Minibinder variants against a Nostoc peptidase M15A C-terminal domain-containing protein

The target sequence, possibly a single domain of this Nostoc protein: MNLIHELCTCSNTYRKHEDLIKNPYPENPESTVALIYLISEIIQPTINKFGLENFKLTYGFCSKDLLRFLKREGSRICPEVDQHLAYEINNRGNYYCKHQGSACDFQVVGIDSRKVIDYLKTLNYDSIYYYGSDKPVHVSWAEAPRRKIWEFTASNTPRPYSNFQAF

The starting minibinder, 87 residues long: MEELVRQYFDVLSDEQVNELHDIAEKYKDDPDELRKKFRRFIVKVYKELAKSKEAALLLAEFQVAFVLLLAEDPEELLELIDEAFNQ

Co-folded model of the target and the binder:
Amino acid sequence: MNLIHELCTCSNTYRKHEDLIKNPYPENPESTVALIYLISEIIQPTINKFGLENFKLTYGFCSKDLLRFLKREGSRICPEVDQHLAYEINNRGNYYCKHQGSACDFQVVGIDSRKVIDYLKTLNYDSIYYYGSDKPVHVSWAEAPRRKIWEFTASNTPRPYSNFQAF
Amino acid sequence: MEELVRQYFDVLSDEQVNELHDIAEKYKDDPDELRKKFRRFIVKVYKELAKSKEAALLLAEFQVAFVLLLAEDPEELLELIDEAFNQ
């Protein structure tokens, strides 16, 4: 399995629009290396923990062509905070994302995402977003990890993550 | 994973192997600095060697194995670096 390829091509947007998104791959070598580290320090350990057959990538690398497509379609993507863009550089020579690194979204089939996060906390993660027990988890890598975990509730307002459950 | 790391070192120049060995010797007792220096080495090698899509994909596979071994068994990685340096 080639995880660089999977990270670049796994999204539904790319799969539906392959003919319009010509280059799904990184243009900046630093983006490729950030994906290598995401794989080696986060994704592969997670696959080893939960089993390859249960691991489902839902999103990964956002190439410049994918970003261009999303903007053209009216997406509310905010590149300045989107680590899926990794180290990609805009036409003015600046990084799109303020917090360079890499990111992916994934789900472990049949496993509560809180338990997935319990494992991710043992790894060199930069940020983790929790959207619900049956939703994909977002995880990022960065050279200087922030180690922040956020929960996005039904109100769509981020707050610090808590693993507490009311009875 | 060891075999992929050996294959990685086989595509490096003598100068690149020497640089890799120098990083290992200088930082082997400082894991945070070792990791940072190896990352910068990896970026440099990628820029120098990934001149085609085929080369880029192969190099990325080698470097995943390198970083995985560093995380899982850094002493074994250091031994493989010494092996490459001394041949």

The site centered on a target helix presenting V33, I36, Y37, S40 and E41, with Y87, W141 and E143 nearby. The binder met it with two helices. Helix 3 formed salt bridges from R35 to target E41 and from R39 to target E143, while its I42, V43, Y46 and K47 lay along the target between P29 and Y37. Helix 4 set A60, Q63, V64, V67 and L68 against the target stretch from I36 to Q44.

All structures and binding outcomes here were computed rather than measured. Each step was made on, and compared with, the working design, meaning the best-ranked sequence up to that point.

In step 1, the R39→F variant showed greatly improved predicted binding. Arginine had lain against target Y37, W141 and E143, with a hydrogen bond to Y87 as well as its salt bridge. Phenylalanine gave up those side-chain bonds, kept the same neighbors and also reached target V33 and A34, which suggested that this largely hydrophobic pocket preferred a nonpolar ring. Nearby, binder R40 gained a salt bridge to target E30, and binder R35 a hydrogen bond to the backbone of target E143. F39 entered the working design.

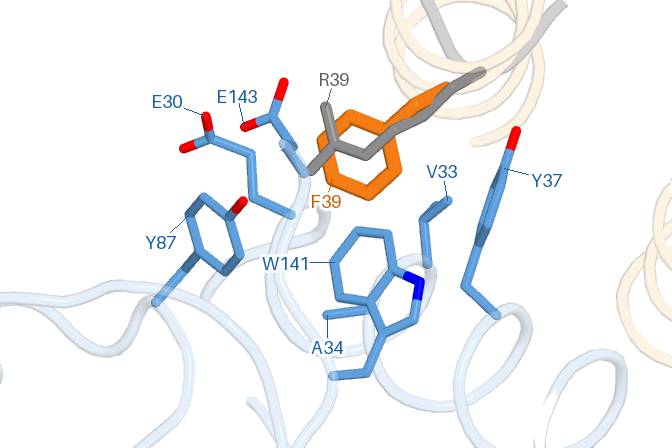
R39→F, with the old side chain in gray, the new one in orange, and target E30, V33, A34, Y37, Y87, W141 and E143 in blue. These views use one predicted model apiece and draw its polar contacts as dashes; the description keeps to bonds found in a majority of the models.

Step 2, F39→N, was a large predicted regression from the working design. The variant could not be placed reliably on the target, so its contacts were unknown. A small polar amide was probably a poor replacement for a ring spanning the pocket from target V33 to W141.

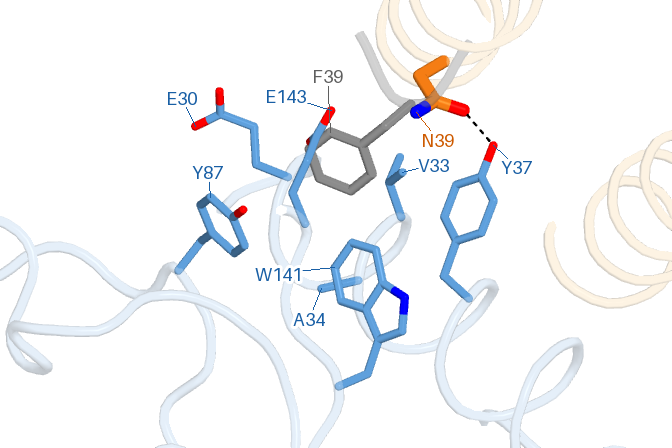
F39→N beside target V33, Y37, Y87 and W141.

With L68→H in step 3, predicted binding went down. Leucine had rested against target S40, whereas histidine only grazed it. The flat, more polar ring apparently fitted this spot less closely, and L68 stayed.

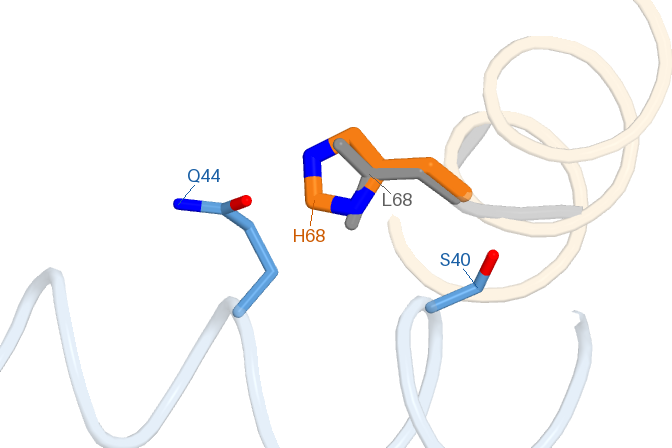
L68→H beside target S40 and Q44.

In the model, step 4's R35→Y appeared to leave the binder worse at binding the target. Arginine had formed a salt bridge with target E41 and hydrogen bonds to the backbone of A142 and E143. Tyrosine instead hydrogen-bonded to target E41, N124 and W141, and binder F39 lost touch with target A34. The new bonds seemingly did not make up for removing a positive charge from an acidic patch, so R35 was retained.

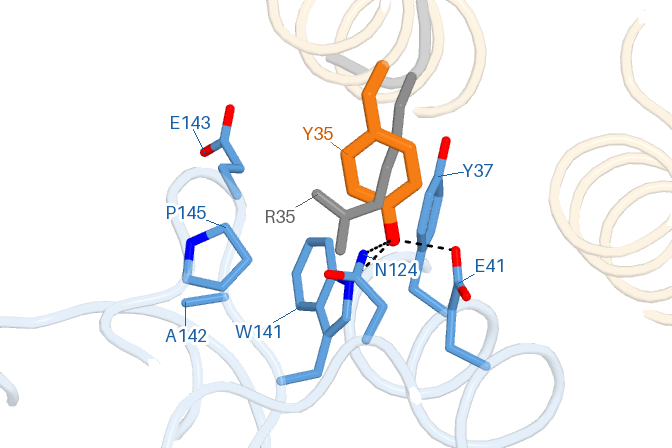
R35→Y among target Y37, E41, N124, W141 and E143.

L68→V, in step 5, was a loss for predicted binding. Valine touched target S40 just as leucine had, so the contacts did not explain the result. Its shorter reach or lower helix propensity may have mattered, and it was dropped.

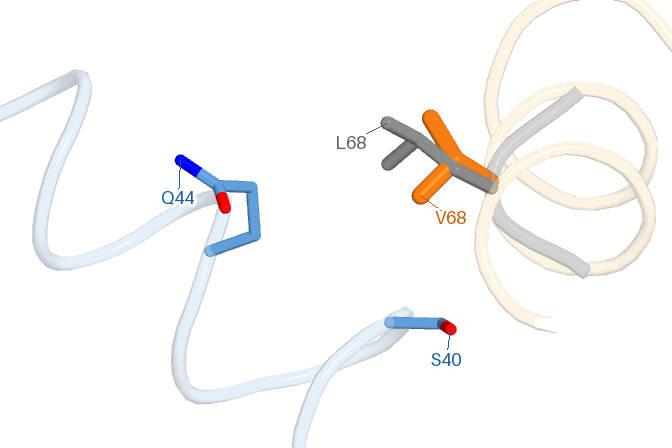
L68→V next to target S40 and Q44.

Step 6 combined F39→W with Y46→W, and the computed effect on binding was strongly unfavorable. W39 kept most of the pocket contacts but exchanged target A34 for E30. W46 kept tyrosine's contacts with target P29 and T32 and added V33 and I36. The larger rings may have been hard to accommodate despite touching more of the target, though this step could not divide the blame. Neither was kept.

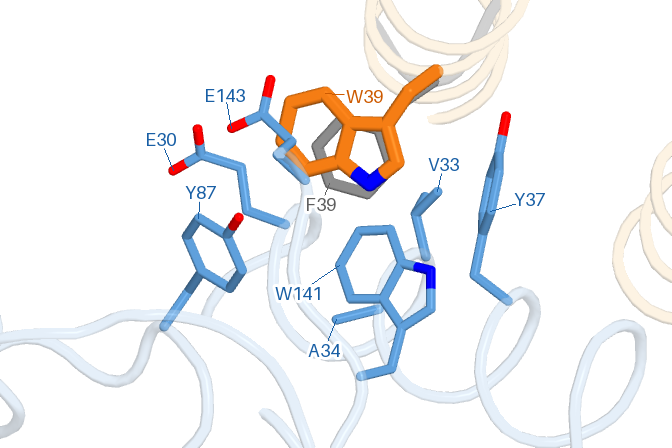
F39→W among target E30, V33, A34, Y37 and W141.

The R40→I variant of step 7 showed sharply reduced predicted binding. Arginine had made salt bridges to target E30 and E143, while isoleucine found no lasting partner. A short hydrocarbon cannot pair with carboxylates, so the loss of charge pairing was the likely cause. R40 remained.

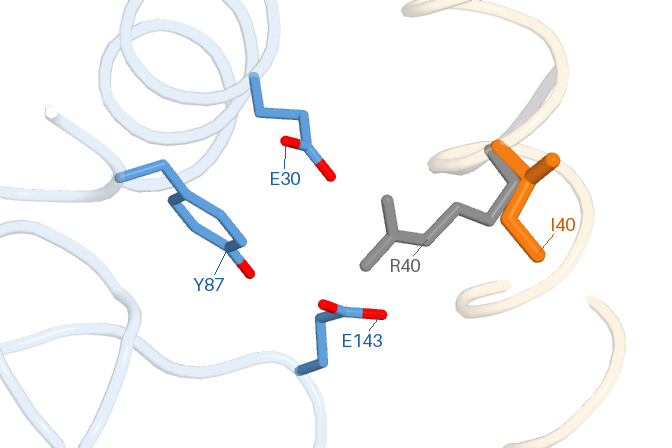
R40→I near target E30, Y87 and E143.

Step 8, R40→H with I42→Y, fell far behind the working design in predicted binding. Histidine, shorter than arginine and mostly neutral, replaced the salt bridges with a hydrogen bond to target E143. Tyrosine lay against target V33 and Y37 as isoleucine had. The lost charge was a plausible cause given step 7, but the added bulk at binder position 42 could also have contributed. Both were set aside.

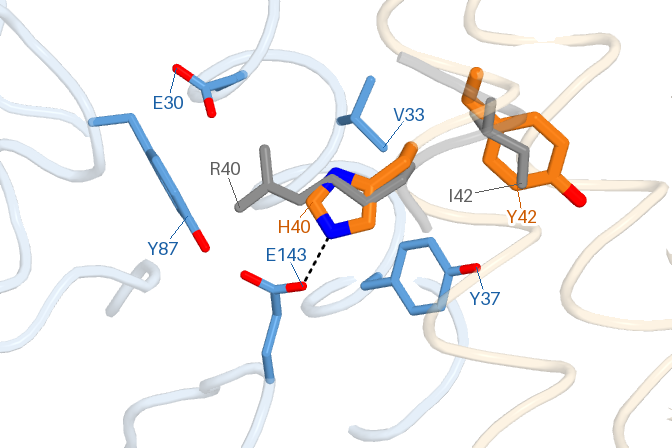
R40→H and I42→Y with target E30, V33, Y37, Y87 and E143.

With F39→H in step 9, predicted binding went down steeply. Histidine stayed against target Y37, W141 and E143 but lost V33, A34 and Y87, and binder R35 lost its hydrogen bond to the backbone of target E143. New contacts from binder L57 and A60 to target I4 did not rescue the variant. The pocket seemed to need a larger, less polar ring than histidine's.

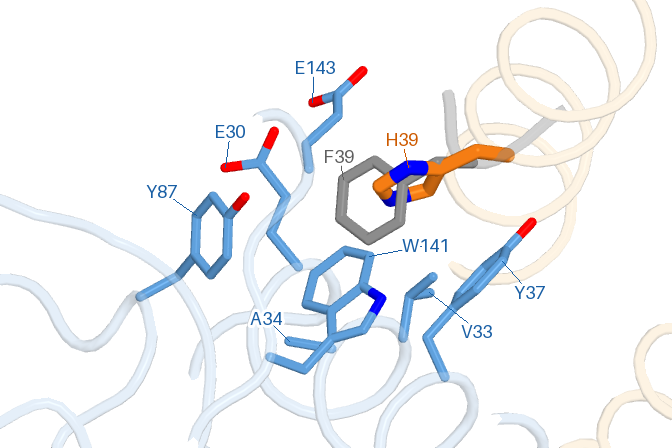
F39→H beside target V33, A34, Y37, Y87 and W141.

As modelled, V67→Y in step 10 left the binder far worse at binding the target. Valine had sat against target Y37 and S40, and the tyrosine variant gave no dependable bound structure to inspect. Crowding where the helices met was a reasonable inference, and V67 was retained.

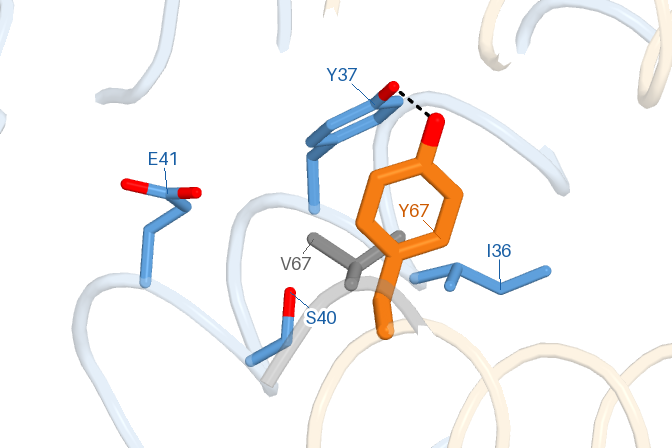
V67→Y with target I36, Y37, S40 and E41.

F39→W alone, in step 11, was a large loss for predicted binding. Tryptophan touched the same target residues as phenylalanine, so the pocket contacts offered little explanation. Elsewhere, binder R40 lost its salt bridge to target E30 and binder A60 met target I36, perhaps because the bigger ring shifted the binder. This substitution could have accounted for step 6, leaving the effect of Y46→W unresolved. F39 stayed.

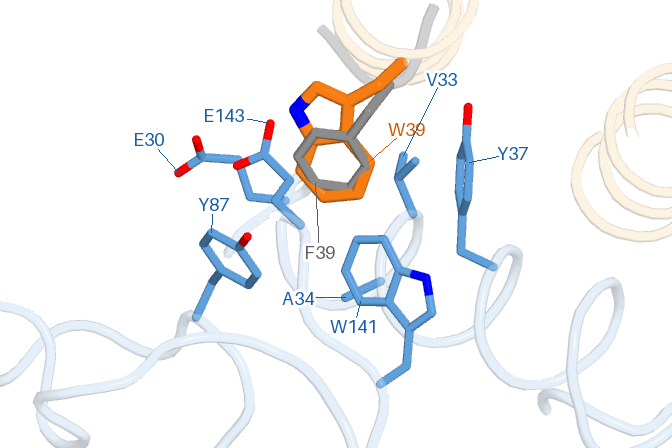
F39→W with target E30, Y37, Y87, W141 and E143.

Step 12 paired V64→I with A71→R, and the computed effect on binding was favorable. Isoleucine kept valine's contacts with target I36 and I39 and the backbone hydrogen bond to S40. Arginine reached target E41 and P45 from a position where alanine had made no stable contact, although it formed no salt bridge. Fuller hydrophobic packing, a longer interface or both may have helped, since neither substitution was tried alone. Both joined the working design.

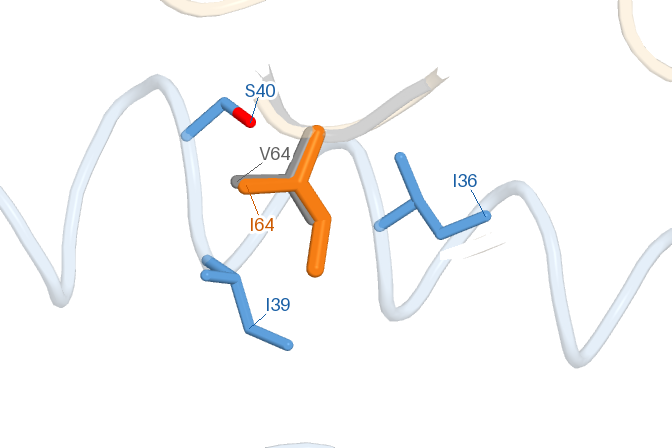
V64→I beside target I36, I39 and S40.

In step 13, the I42→N variant showed improved predicted binding. Isoleucine had made nonpolar contact with target V33 and Y37, and asparagine traded this for a hydrogen bond to Y37. Binder Y46, A60 and V67 gained contacts with target V33, I36 and E41 respectively, while binder R35 lost its backbone hydrogen bond to target Y37. The compact amide may have suited the tyrosine's polar side while letting neighboring residues settle closer. N42 was carried forward.

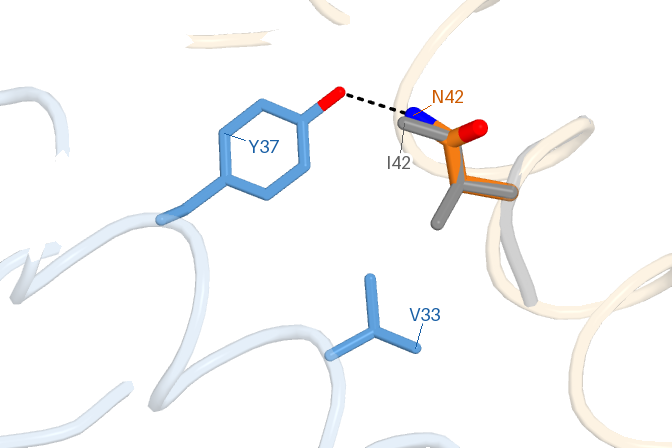
I42→N next to target V33 and Y37.

Step 14, R40→K with A60→V, brought essentially no predicted change from the working design. Lysine kept the salt bridge to target E143 but not the one to E30, and valine touched target I36 as alanine had. This fitted the idea that positive charge mattered most at binder position 40, although opposing effects of the two substitutions could have cancelled. Neither was adopted.

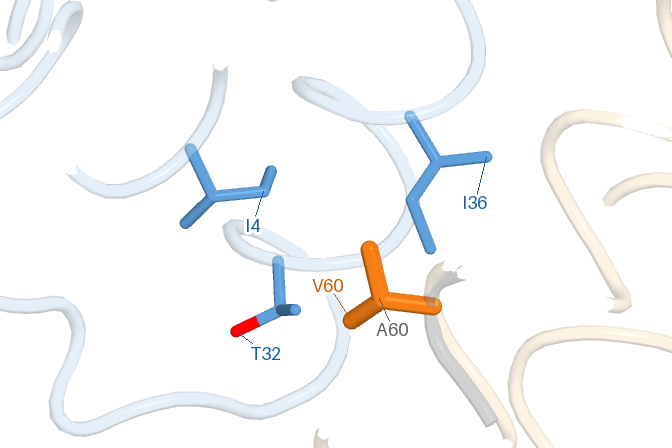
A60→V near target I4, T32 and I36.

With Y46→T and I64→Y in step 15, predicted binding dropped sharply. Threonine kept target P29 but lost T32 and V33. Y64 gave up target I36 and the backbone hydrogen bond to S40, lying instead against M1, I39 and S40 and hydrogen-bonding to Q44. Binder V67 lost target E41, and binder L68 lost target S40 and Q44. The tyrosine may have levered helix 4 away while threonine thinned the packing of helix 3, but the effects could not be separated. Both were discarded.

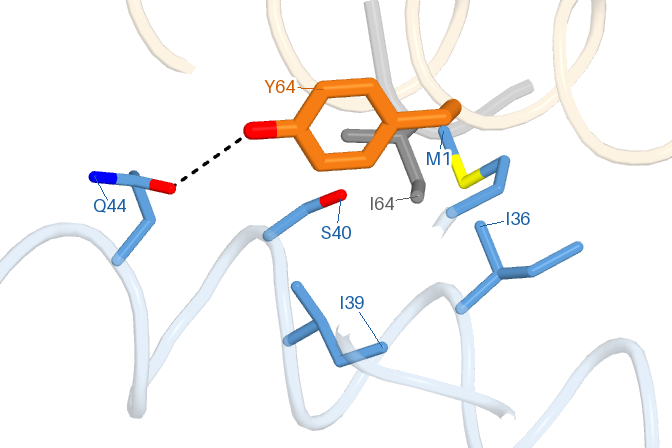
I64→Y among target M1, I36, I39, S40 and Q44.

The best design overall came from step 13 and carried R39→F, I42→N, V64→I and A71→R. It ranked far above the start in predicted binding, and its interface was modelled with confidence.

Its sequence: MEELVRQYFDVLSDEQVNELHDIAEKYKDDPDELRKKFFRFNVKVYKELAKSKEAALLLAEFQIAFVLLLREDPEELLELIDEAFNQ

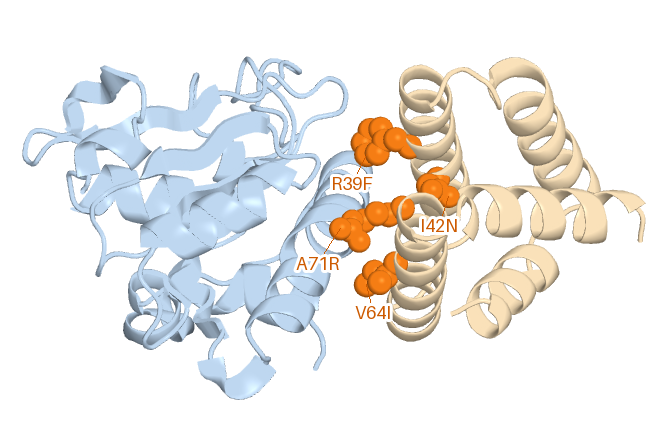
The whole final complex, with the target in pale blue, the binder in pale orange and the side chains that differ from the start as orange spheres.

On binder helix 3, the predictions favored phenylalanine at position 39, in the pocket lined by target V33, A34, Y37, Y87 and W141. Arginine, asparagine, histidine and tryptophan all fared far worse there. They also favored positive charges on either side, with binder R35 facing target E41 and binder R40 facing target E30 and E143. Tyrosine at 35 and isoleucine at 40 were costly, whereas lysine at 40 was tolerated alongside A60→V. Position 42 did better with an asparagine hydrogen-bonded to target Y37 than with isoleucine, and binder Y46, never varied alone, covered target P29, T32 and V33.

On helix 4, the predictions favored aliphatic side chains of moderate size: binder I64 against target I36 and I39, and binder V67 and L68 around target S40. Binder R71 extended the interface to target P45, with its benefit seen only together with I64. The substitutions to avoid on this helix were tyrosine at 67, histidine or valine at 68 and, less certainly because it was tried only in a pair, tyrosine at 64.